Student: The target is UPF0352 protein Ssed_1809 from Gammaproteobacteria: MAIQSKYSNTQVESIIAEVSAVLDKHQAPTDLRLMVLGNCVTDLLARKVPQEARAAVAEQFSKALAQSVKG

The starting antibody Fv, numbered sequentially along each of its heavy (HC) and light (LC) chains, is: VH: QVQLVQSGAEVKKPGSSVKVSCKASGYTDTFAAISWVRQAPGQGLEYLGYIFILSGYANYNDKFKGRVTITADKSTSTAYMELSSLRSEDTAVYYCARSDNFFLPFSLEVWGQGTMVTVSS VL: DVVMTQSPLSLPVTLGQPASISCRSSQSQKSGNIFNGVYWFQQRPGQSPRRLIYKNSNKDSGVPDRFSGSGSGTDFTLKISRVEAEDVGVYYCMQGSFSHVTFGQGTKLEIK

Computed backbone of the complex, before any changes:
Amino acid sequence: MAIQSKYSNTQVESIIAEVSAVLDKHQAPTDLRLMVLGNCVTDLLARKVPQEARAAVAEQFSKALAQSVKG
Amino acid sequence: QVQLVQSGAEVKKPGSSVKVSCKASGYTDTFAAISWVRQAPGQGLEYLGYIFILSGYANYNDKFKGRVTITADKSTSTAYMELSSLRSEDTAVYYCARSDNFFLPFSLEVWGQGTMVTVSS
Amino acid sequence: DVVMTQSPLSLPVTLGQPASISCRSSQSQKSGNIFNGVYWFQQRPGQSPRRLIYKNSNKDSGVPDRFSGSGSGTDFTLKISRVEAEDVGVYYCMQGSFSHVTFGQGTKLEIK
Repeated sequence: MAIQSKYSNTQVESIIAEVSAVLDKHQAPTDLRLMVLGNCVTDLLARKVPQEARAAVAEQFSKALAQSVKG
Repeated sequence: QVQLVQSGAEVKKPGSSVKVSCKASGYTDTFAAISWVRQAPGQGLEYLGYIFILSGYANYNDKFKGRVTITADKSTSTAYMELSSLRSEDTAVYYCARSDNFFLPFSLEVWGQGTMVTVSS
Repeated sequence: DVVMTQSPLSLPVTLGQPASISCRSSQSQKSGNIFNGVYWFQQRPGQSPRRLIYKNSNKDSGVPDRFSGSGSGTDFTLKISRVEAEDVGVYYCMQGSFSHVTFGQGTKLEIK
């Protein structure tokens, strides 16, 4: 039995491109982009993660980000 | 630790401009925001706006409608606030302040010593 | 625009007694909105403001345990459990948000 991901690679890439396009439309410089994206992640965690677990989830996210930016 | 050191007091005539500097010293992050706040004698605090040092992106309180210009020199970690068309009601101490949270530029943890600007005829 | 209303504006207190400063926002802080928050600052005579409380109730490092912040919605409070001589000064609340950064009028705390 073939198990497909919940989201196709093309769909994920399309969503990433659309988010980038919004930032491009506003001609946002790097600081503004990082501020906006950081607040989007923070808001998502505040809405979807119980308060007592937020610090742990944020730490896991931060570790993934740090690992992902390594060359 | 970060310290904010501002330029010295100024005495100006109505209709002129003033430019106040705010130099960050000590450890400074790559992504930092500096806000400007003023306080007229015997009065409360009033927010003017902020700037991201790296990009020079600035955001302003609409109340000042084009009279305030906030700039930065990333090479010296210095922010500037210029207020034009000065009036007597612009007499105030002008503070710079730095957020401890890059996502929230208005989270004003560290404050400069203040710069007195006196506008008199 | 958001208006932050403090009360009282003048607060004489006996040393060692509690003090309470109230701050009311003209616009409710929505539940779960982490972008908006109320901040508290102390300004001693002749000094720059010093942050005491960020985002409603979080106390800064080095701020004495006798200080605490609380509140939600439109009503926020700064409490000092036992006033000391060094607490003399003016206290400001501030609502921080991306649309508005607005200070209250200040509360002058004095020892009587």

Tutor: However plausible they seem, the structures and binding effects here are all predictions, not measurements.

Student: HC Ser55 touches target Pro29 and hydrogen-bonds to Asp31, while HC Phe102 rests against target Asp31, Leu34 and Met35. Is the HC S55Y plus F102M variant predicted to be a poorer binder than our reference, the starting design?

Tutor: Yes, a far poorer one. No reliable bound arrangement emerges. Tyrosine may be too bulky for serine's hydrogen-bonding niche, but either substitution could be responsible.

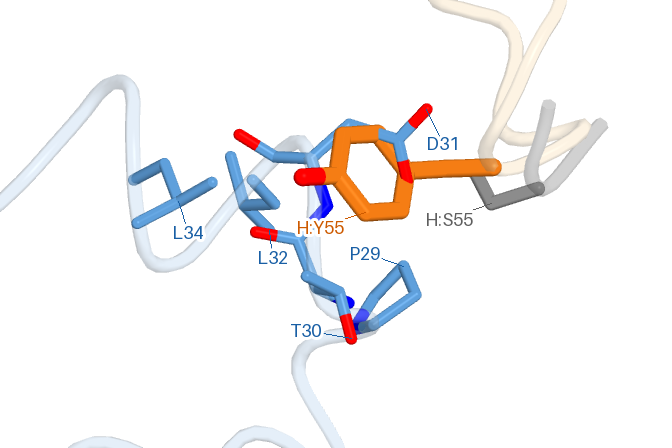
HC S55Y is overlaid on the reference pose near target Pro29 and Asp31, with the old side chain gray, the new one orange and target residues blue. Throughout, dashed lines are the polar contacts of just the one model drawn; only those that persist from model to model count as bonds in the text.

Student: What's the verdict on HC F102E alone, replacing the ring that meets target Asp31, Leu34 and Met35?

Tutor: Unfavourable, with weaker predicted binding. Glutamate only grazes target Met35. A carboxylate probably suits neither the hydrophobic side chains here nor the like charge of target Asp31.

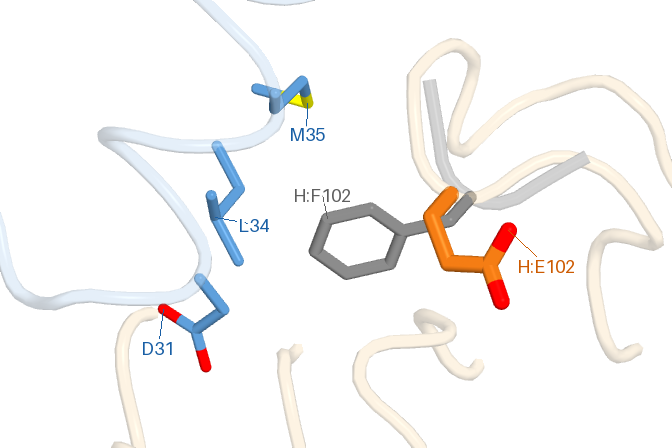
HC F102E is shown with target Asp31, Leu34 and Met35.

Student: HC Tyr57 lies against target Pro29 and Leu32. Does HC Y57V, with HC F102R replacing that same phenylalanine, enhance modelled binding?

Tutor: No, it greatly reduces it, and the antibody cannot be placed with confidence. Losing both aromatic rings plausibly strips away nonpolar contact, though their separate effects are unknown.

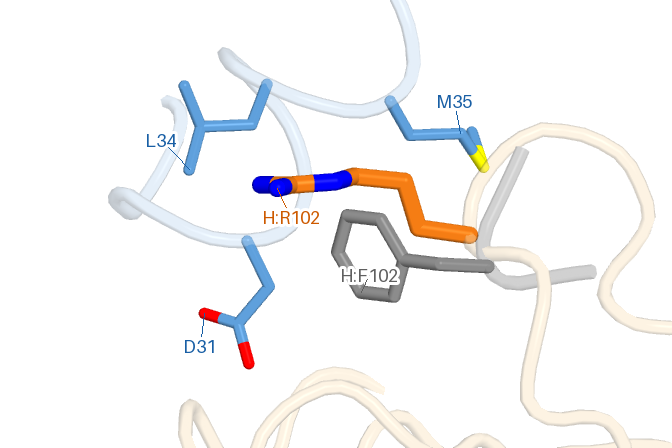
HC F102R is overlaid on the reference pose beside target Asp31, Leu34 and Met35.

Student: LC Gly32 skims target Ala46, and LC Phe35 contacts target Asn39 and Asp43. Tell me whether LC G32N with F35H improves affinity.

Tutor: Yes, predicted affinity improves, and this variant becomes the reference. LC His35 keeps both contacts and adds a hydrogen bond to target Asn39, while LC Asn32 just brushes target Arg47. A polar ring may suit this polar stretch of helix better, although the gain belongs to the pair.

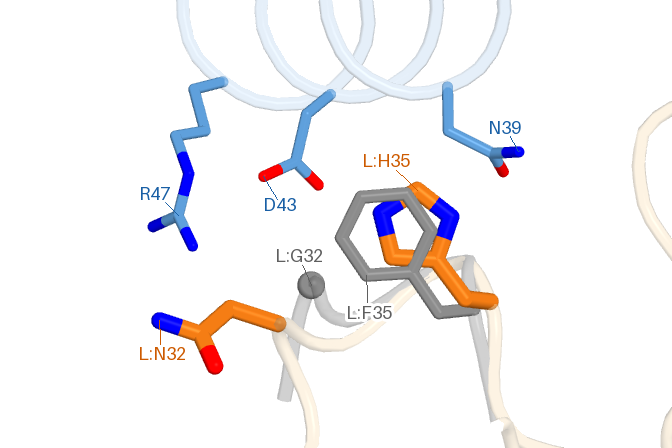
LC F35H and G32N appear with target Asn39, Asp43 and Arg47.

Student: In this reference, HC Leu54 hardly reaches target Asp31, and HC Phe102 leans on target Leu34. Is HC L54R with F102Y harmful or helpful?

Tutor: Harmful, according to the prediction. HC Arg54 remains at the fringe of target Asp31, without a salt bridge. HC Tyr102 gives up target Leu34 and only grazes Met35, so lost hydrophobic packing may contribute.

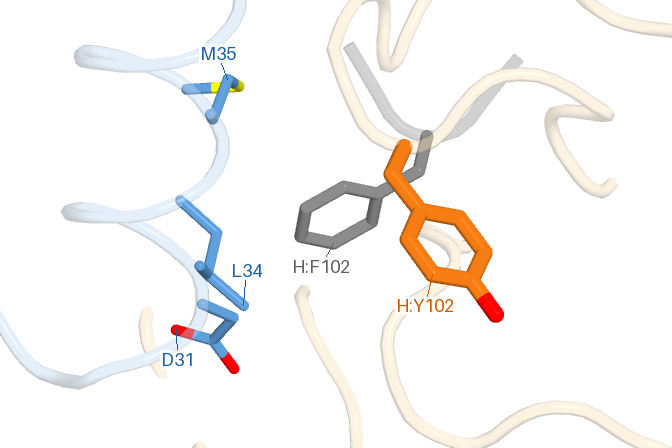
HC F102Y, from the paired variant, is drawn with target Asp31, Leu34 and Met35.

Student: Does HC F102Y by itself, changing only the ring on target Leu34, lose or gain affinity relative to the reference?

Tutor: It loses a great deal of predicted affinity. Tyrosine again makes only glancing contact with target Met35, perhaps because its hydroxyl is awkward to bury. The pair fares less badly, so HC Arg54 seems to compensate partly, possibly through longer-range attraction to target Asp31.

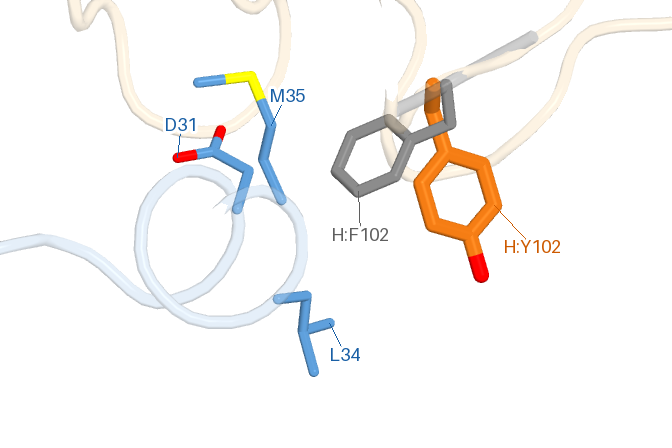
HC F102Y alone is drawn with target Asp31, Leu34 and Met35.

Student: With HC Phe102 on target Leu34 and LC Asn32 brushing target Arg47, is the HC F102I plus LC N32Q variant a poorer binder than the reference?

Tutor: Yes, it is predicted to be much poorer. HC Ile102 sits against target Asp31 and Leu34, and LC Gln32 lightly touches target Asp43 and Arg47. These contacts don't explain the drop, and neither substitution can be singled out.

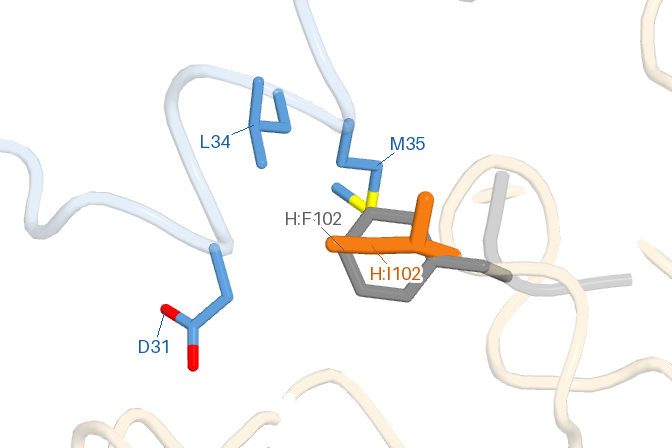
HC F102I appears beside target Asp31, Leu34 and Met35.

Student: HC Phe103 covers target Gly38 and has a backbone hydrogen bond with target Asn39. What's the verdict on HC F103N?

Tutor: Strongly unfavourable, with much weaker computed binding and no dependable pose. Glycine leaves a hollow on a helix surface that a large nonpolar side chain can fill. Asparagine is probably too small and polar for that.

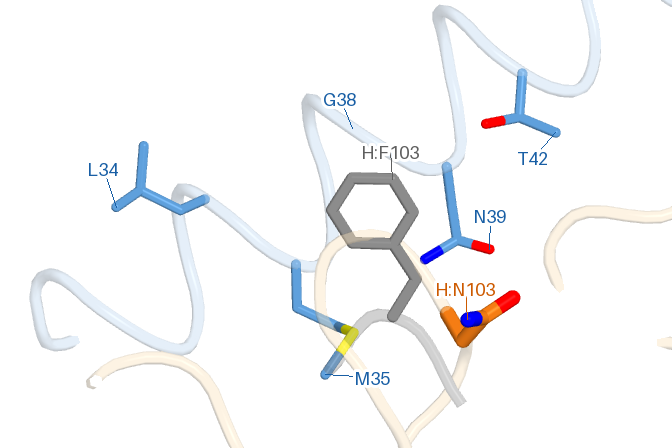
HC F103N is shown with target Met35, Gly38 and Asn39.

Student: Does HC F103L, at that same spot over target Gly38, enhance binding?

Tutor: No, predicted binding is essentially unaltered, so the reference keeps phenylalanine. Leucine preserves the contact with target Gly38 and the backbone bond with Asn39, and also reaches Met35, while HC Phe31 loses touch with target Thr30. A sizeable hydrophobic group seems sufficient here, even without a ring.

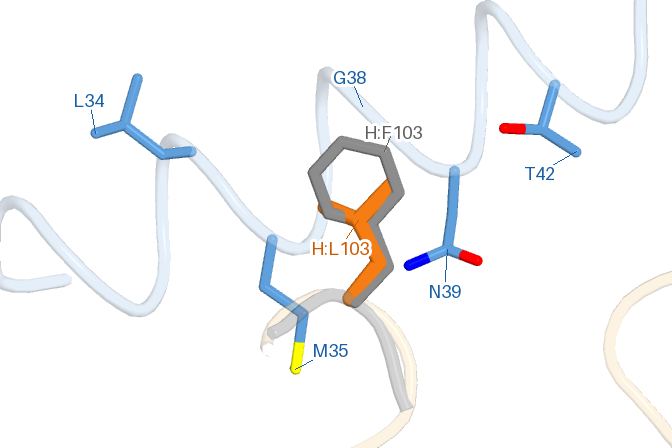
HC F103L is shown with target Met35, Gly38 and Asn39.

Student: Tell me whether affinity improves with HC F103Y plus LC N32D, changing the ring over target Gly38 and the asparagine near target Arg47.

Tutor: No, computed affinity drops steeply. HC Tyr103 retains phenylalanine's contacts, and LC Asp32 gains a backbone hydrogen bond with target Arg47, but LC His35 stops packing against target Asp43. An added hydrogen bond evidently guarantees nothing, and these contacts leave the cause unclear.

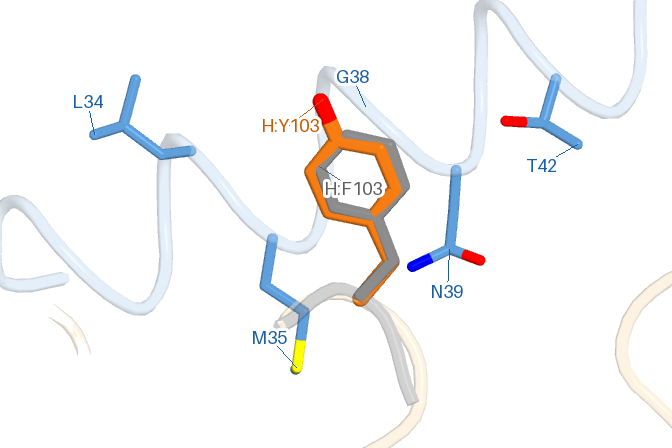
HC F103Y, from the variant with LC N32D, appears with target Gly38 and Asn39.

Student: Suppose HC F103Y comes with HC L54K, replacing the leucine at the edge of target Asp31. Does that variant lose or gain affinity?

Tutor: It loses predicted affinity. HC Lys54 scarcely touches target Asp31, HC Tyr103 keeps the contacts with target Gly38 and Asn39, and LC Ile34 shifts from target Thr42 to Asp43. None of that clearly accounts for the loss.

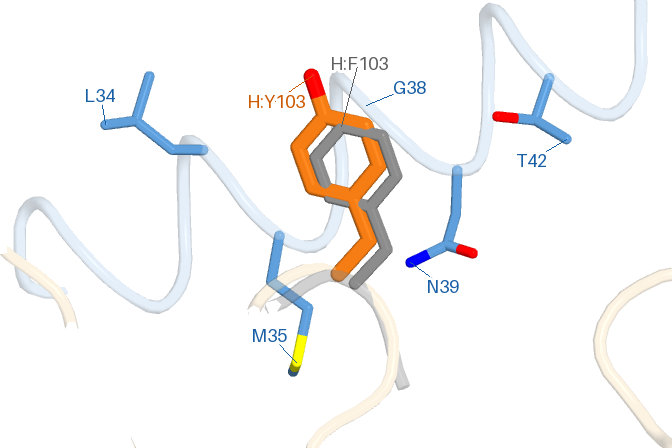
HC F103Y, from the variant with HC L54K, appears with target Gly38 and Asn39.

Student: Is HC F103Y on its own, at the contact with target Gly38 and Asn39, harmful or helpful?

Tutor: Very harmful, the prediction suggests. Both contacts persist, and HC Phe52 even picks up target Leu32, so the contacts offer no explanation. Since leucine is tolerated and asparagine is not, I infer that this site disfavours polar groups. The milder loss alongside HC Lys54 hints again that positive charge near target Asp31 compensates somewhat.

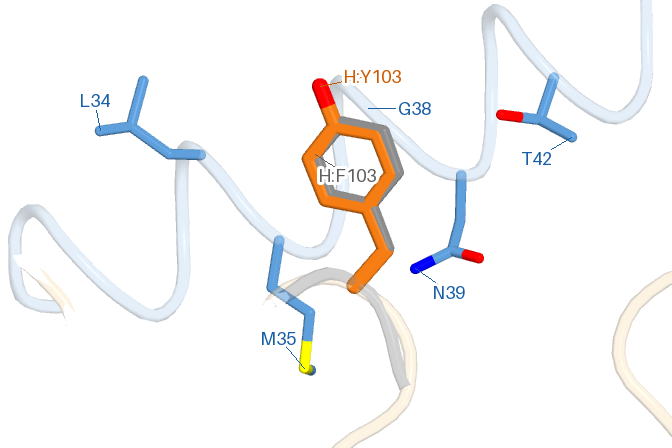
HC F103Y alone appears with target Met35, Gly38 and Asn39.

Student: HC Leu54 grazes target Asp31, while LC His35 contacts target Asp43 and hydrogen-bonds to Asn39. Is the HC L54F plus LC H35R variant a poorer binder than the reference?

Tutor: No, it is predicted to be a better binder, and both substitutions enter the reference. HC Phe54 settles against target Asp31 and gains a backbone hydrogen bond with it. LC Arg35 trades histidine's contacts for a salt bridge to target Asp43, while HC Pro105 loses target Met35. The broader ring, the charge pairing or both could supply the gain.

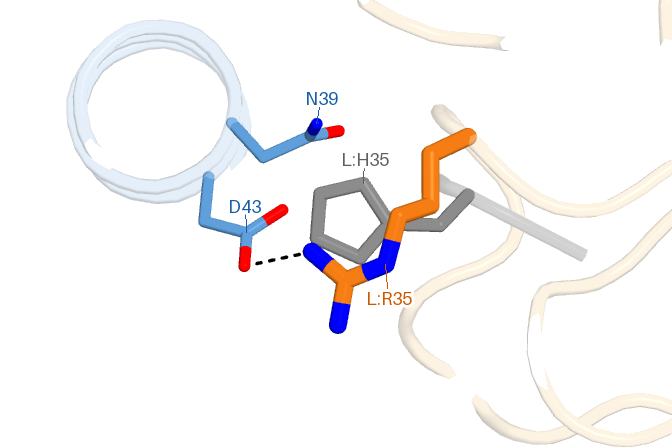
LC H35R is drawn with target Asn39 and Asp43.

Student: LC Phe98 lies against target Met35 and Asn39. What's the verdict on LC F98Y?

Tutor: Unfavourable, with weaker modelled binding. Tyrosine stays on target Met35 but loses Asn39. Its hydroxyl finds no hydrogen bond on the target, so it may pay for shedding water with nothing in return.

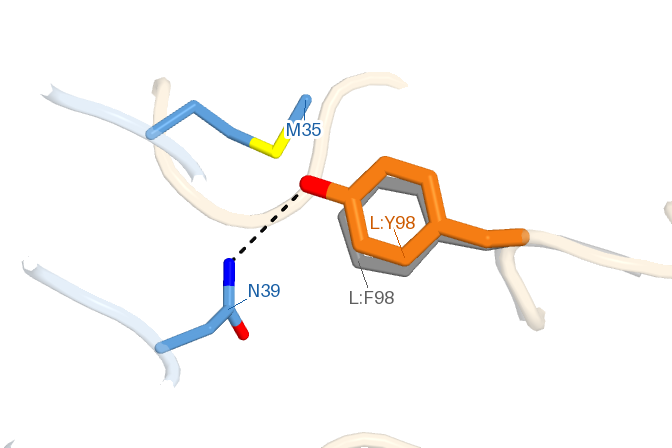
LC F98Y is drawn with target Met35 and Asn39.

Student: Does LC R35K with F98R enhance binding, replacing the arginine paired with target Asp43 and the ring on target Met35 and Asn39?

Tutor: No, it reduces predicted binding. LC Lys35 keeps the salt bridge and hydrogen-bonds to target Asn39, but LC Arg98 finds no lasting contact. HC Phe102 also loses a contact it has with target Asp31 in this reference, and LC Ile34 leaves target Ala46. Removing the ring is a plausible cause, though it isn't isolated.

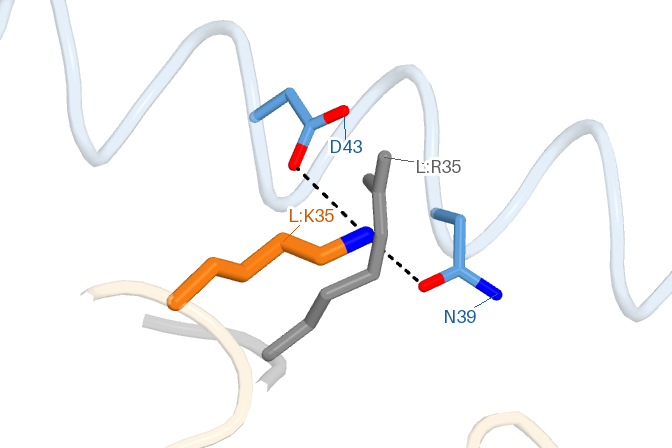
LC R35K is shown beside target Asn39 and Asp43.

Student: HC Phe52 presses against target Asp31 and Met35. Tell me whether HC F52M improves affinity.

Tutor: Yes, predicted affinity improves, and the substitution joins the reference. Methionine keeps both contacts, and HC Pro105 regains target Met35. A flexible side chain in place of a rigid ring may let the neighbouring loops close more snugly around that residue.

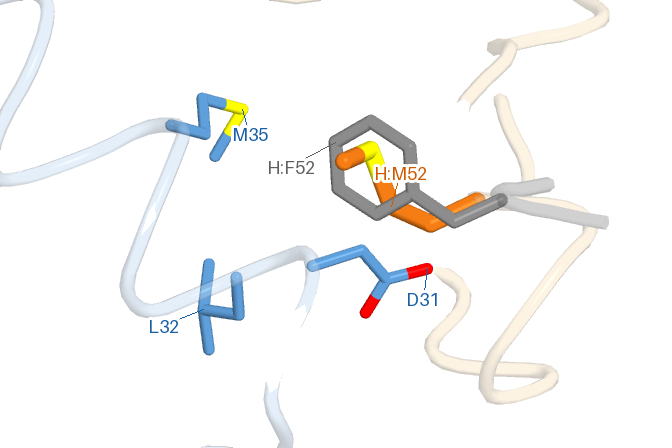
HC F52M is shown beside target Asp31, Leu32 and Met35.

Student: Which design comes out best overall?

Tutor: The one carrying HC F52M and L54F with LC G32N and F35R, the last reached by way of histidine. It is predicted to bind far better than the start, with a confidently modelled interface. Its sequence is: VH: QVQLVQSGAEVKKPGSSVKVSCKASGYTDTFAAISWVRQAPGQGLEYLGYIMIFSGYANYNDKFKGRVTITADKSTSTAYMELSSLRSEDTAVYYCARSDNFFLPFSLEVWGQGTMVTVSS VL: DVVMTQSPLSLPVTLGQPASISCRSSQSQKSNNIRNGVYWFQQRPGQSPRRLIYKNSNKDSGVPDRFSGSGSGTDFTLKISRVEAEDVGVYYCMQGSFSHVTFGQGTKLEIK

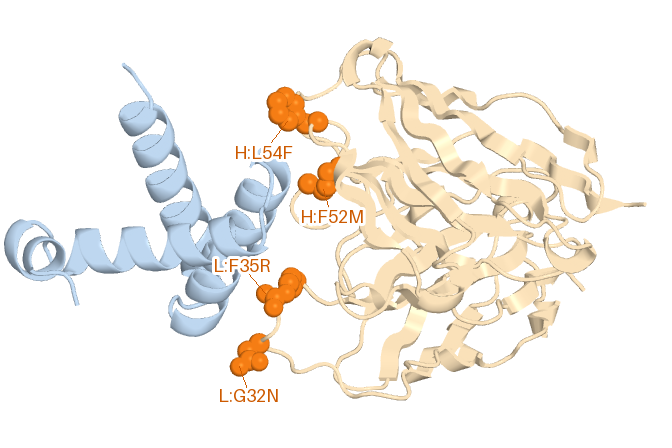
The whole final complex shows the target in pale blue and the binder in pale orange, with side chains that differ from the start as orange spheres.

Student: What does this target want from a binder?

Tutor: The predictions favour a nonpolar centre over target Leu34, Met35 and Gly38, supplied by HC Phe31, Met52, Phe102, Phe103 and Pro105, together with LC Phe98. Methionine does better than phenylalanine at HC 52, and leucine can stand in at HC 103. Every variant replacing HC Phe102 or LC Phe98 fares worse.

Around target Pro29, Asp31 and Leu32, they favour a small hydrogen-bonding HC Ser55 between aromatic HC Phe54 and Tyr57. At the other end, they favour positive LC Arg35 against target Asp43, with LC Ile34 on target Ala46. These flanking preferences are less certain, since they rest on paired substitutions or on contacts alone.

They argue against charged or polar groups in the centre. Even the hydroxyl that turns phenylalanine into tyrosine lowers predicted binding, plainly at LC 98 and severely at HC 102 and 103.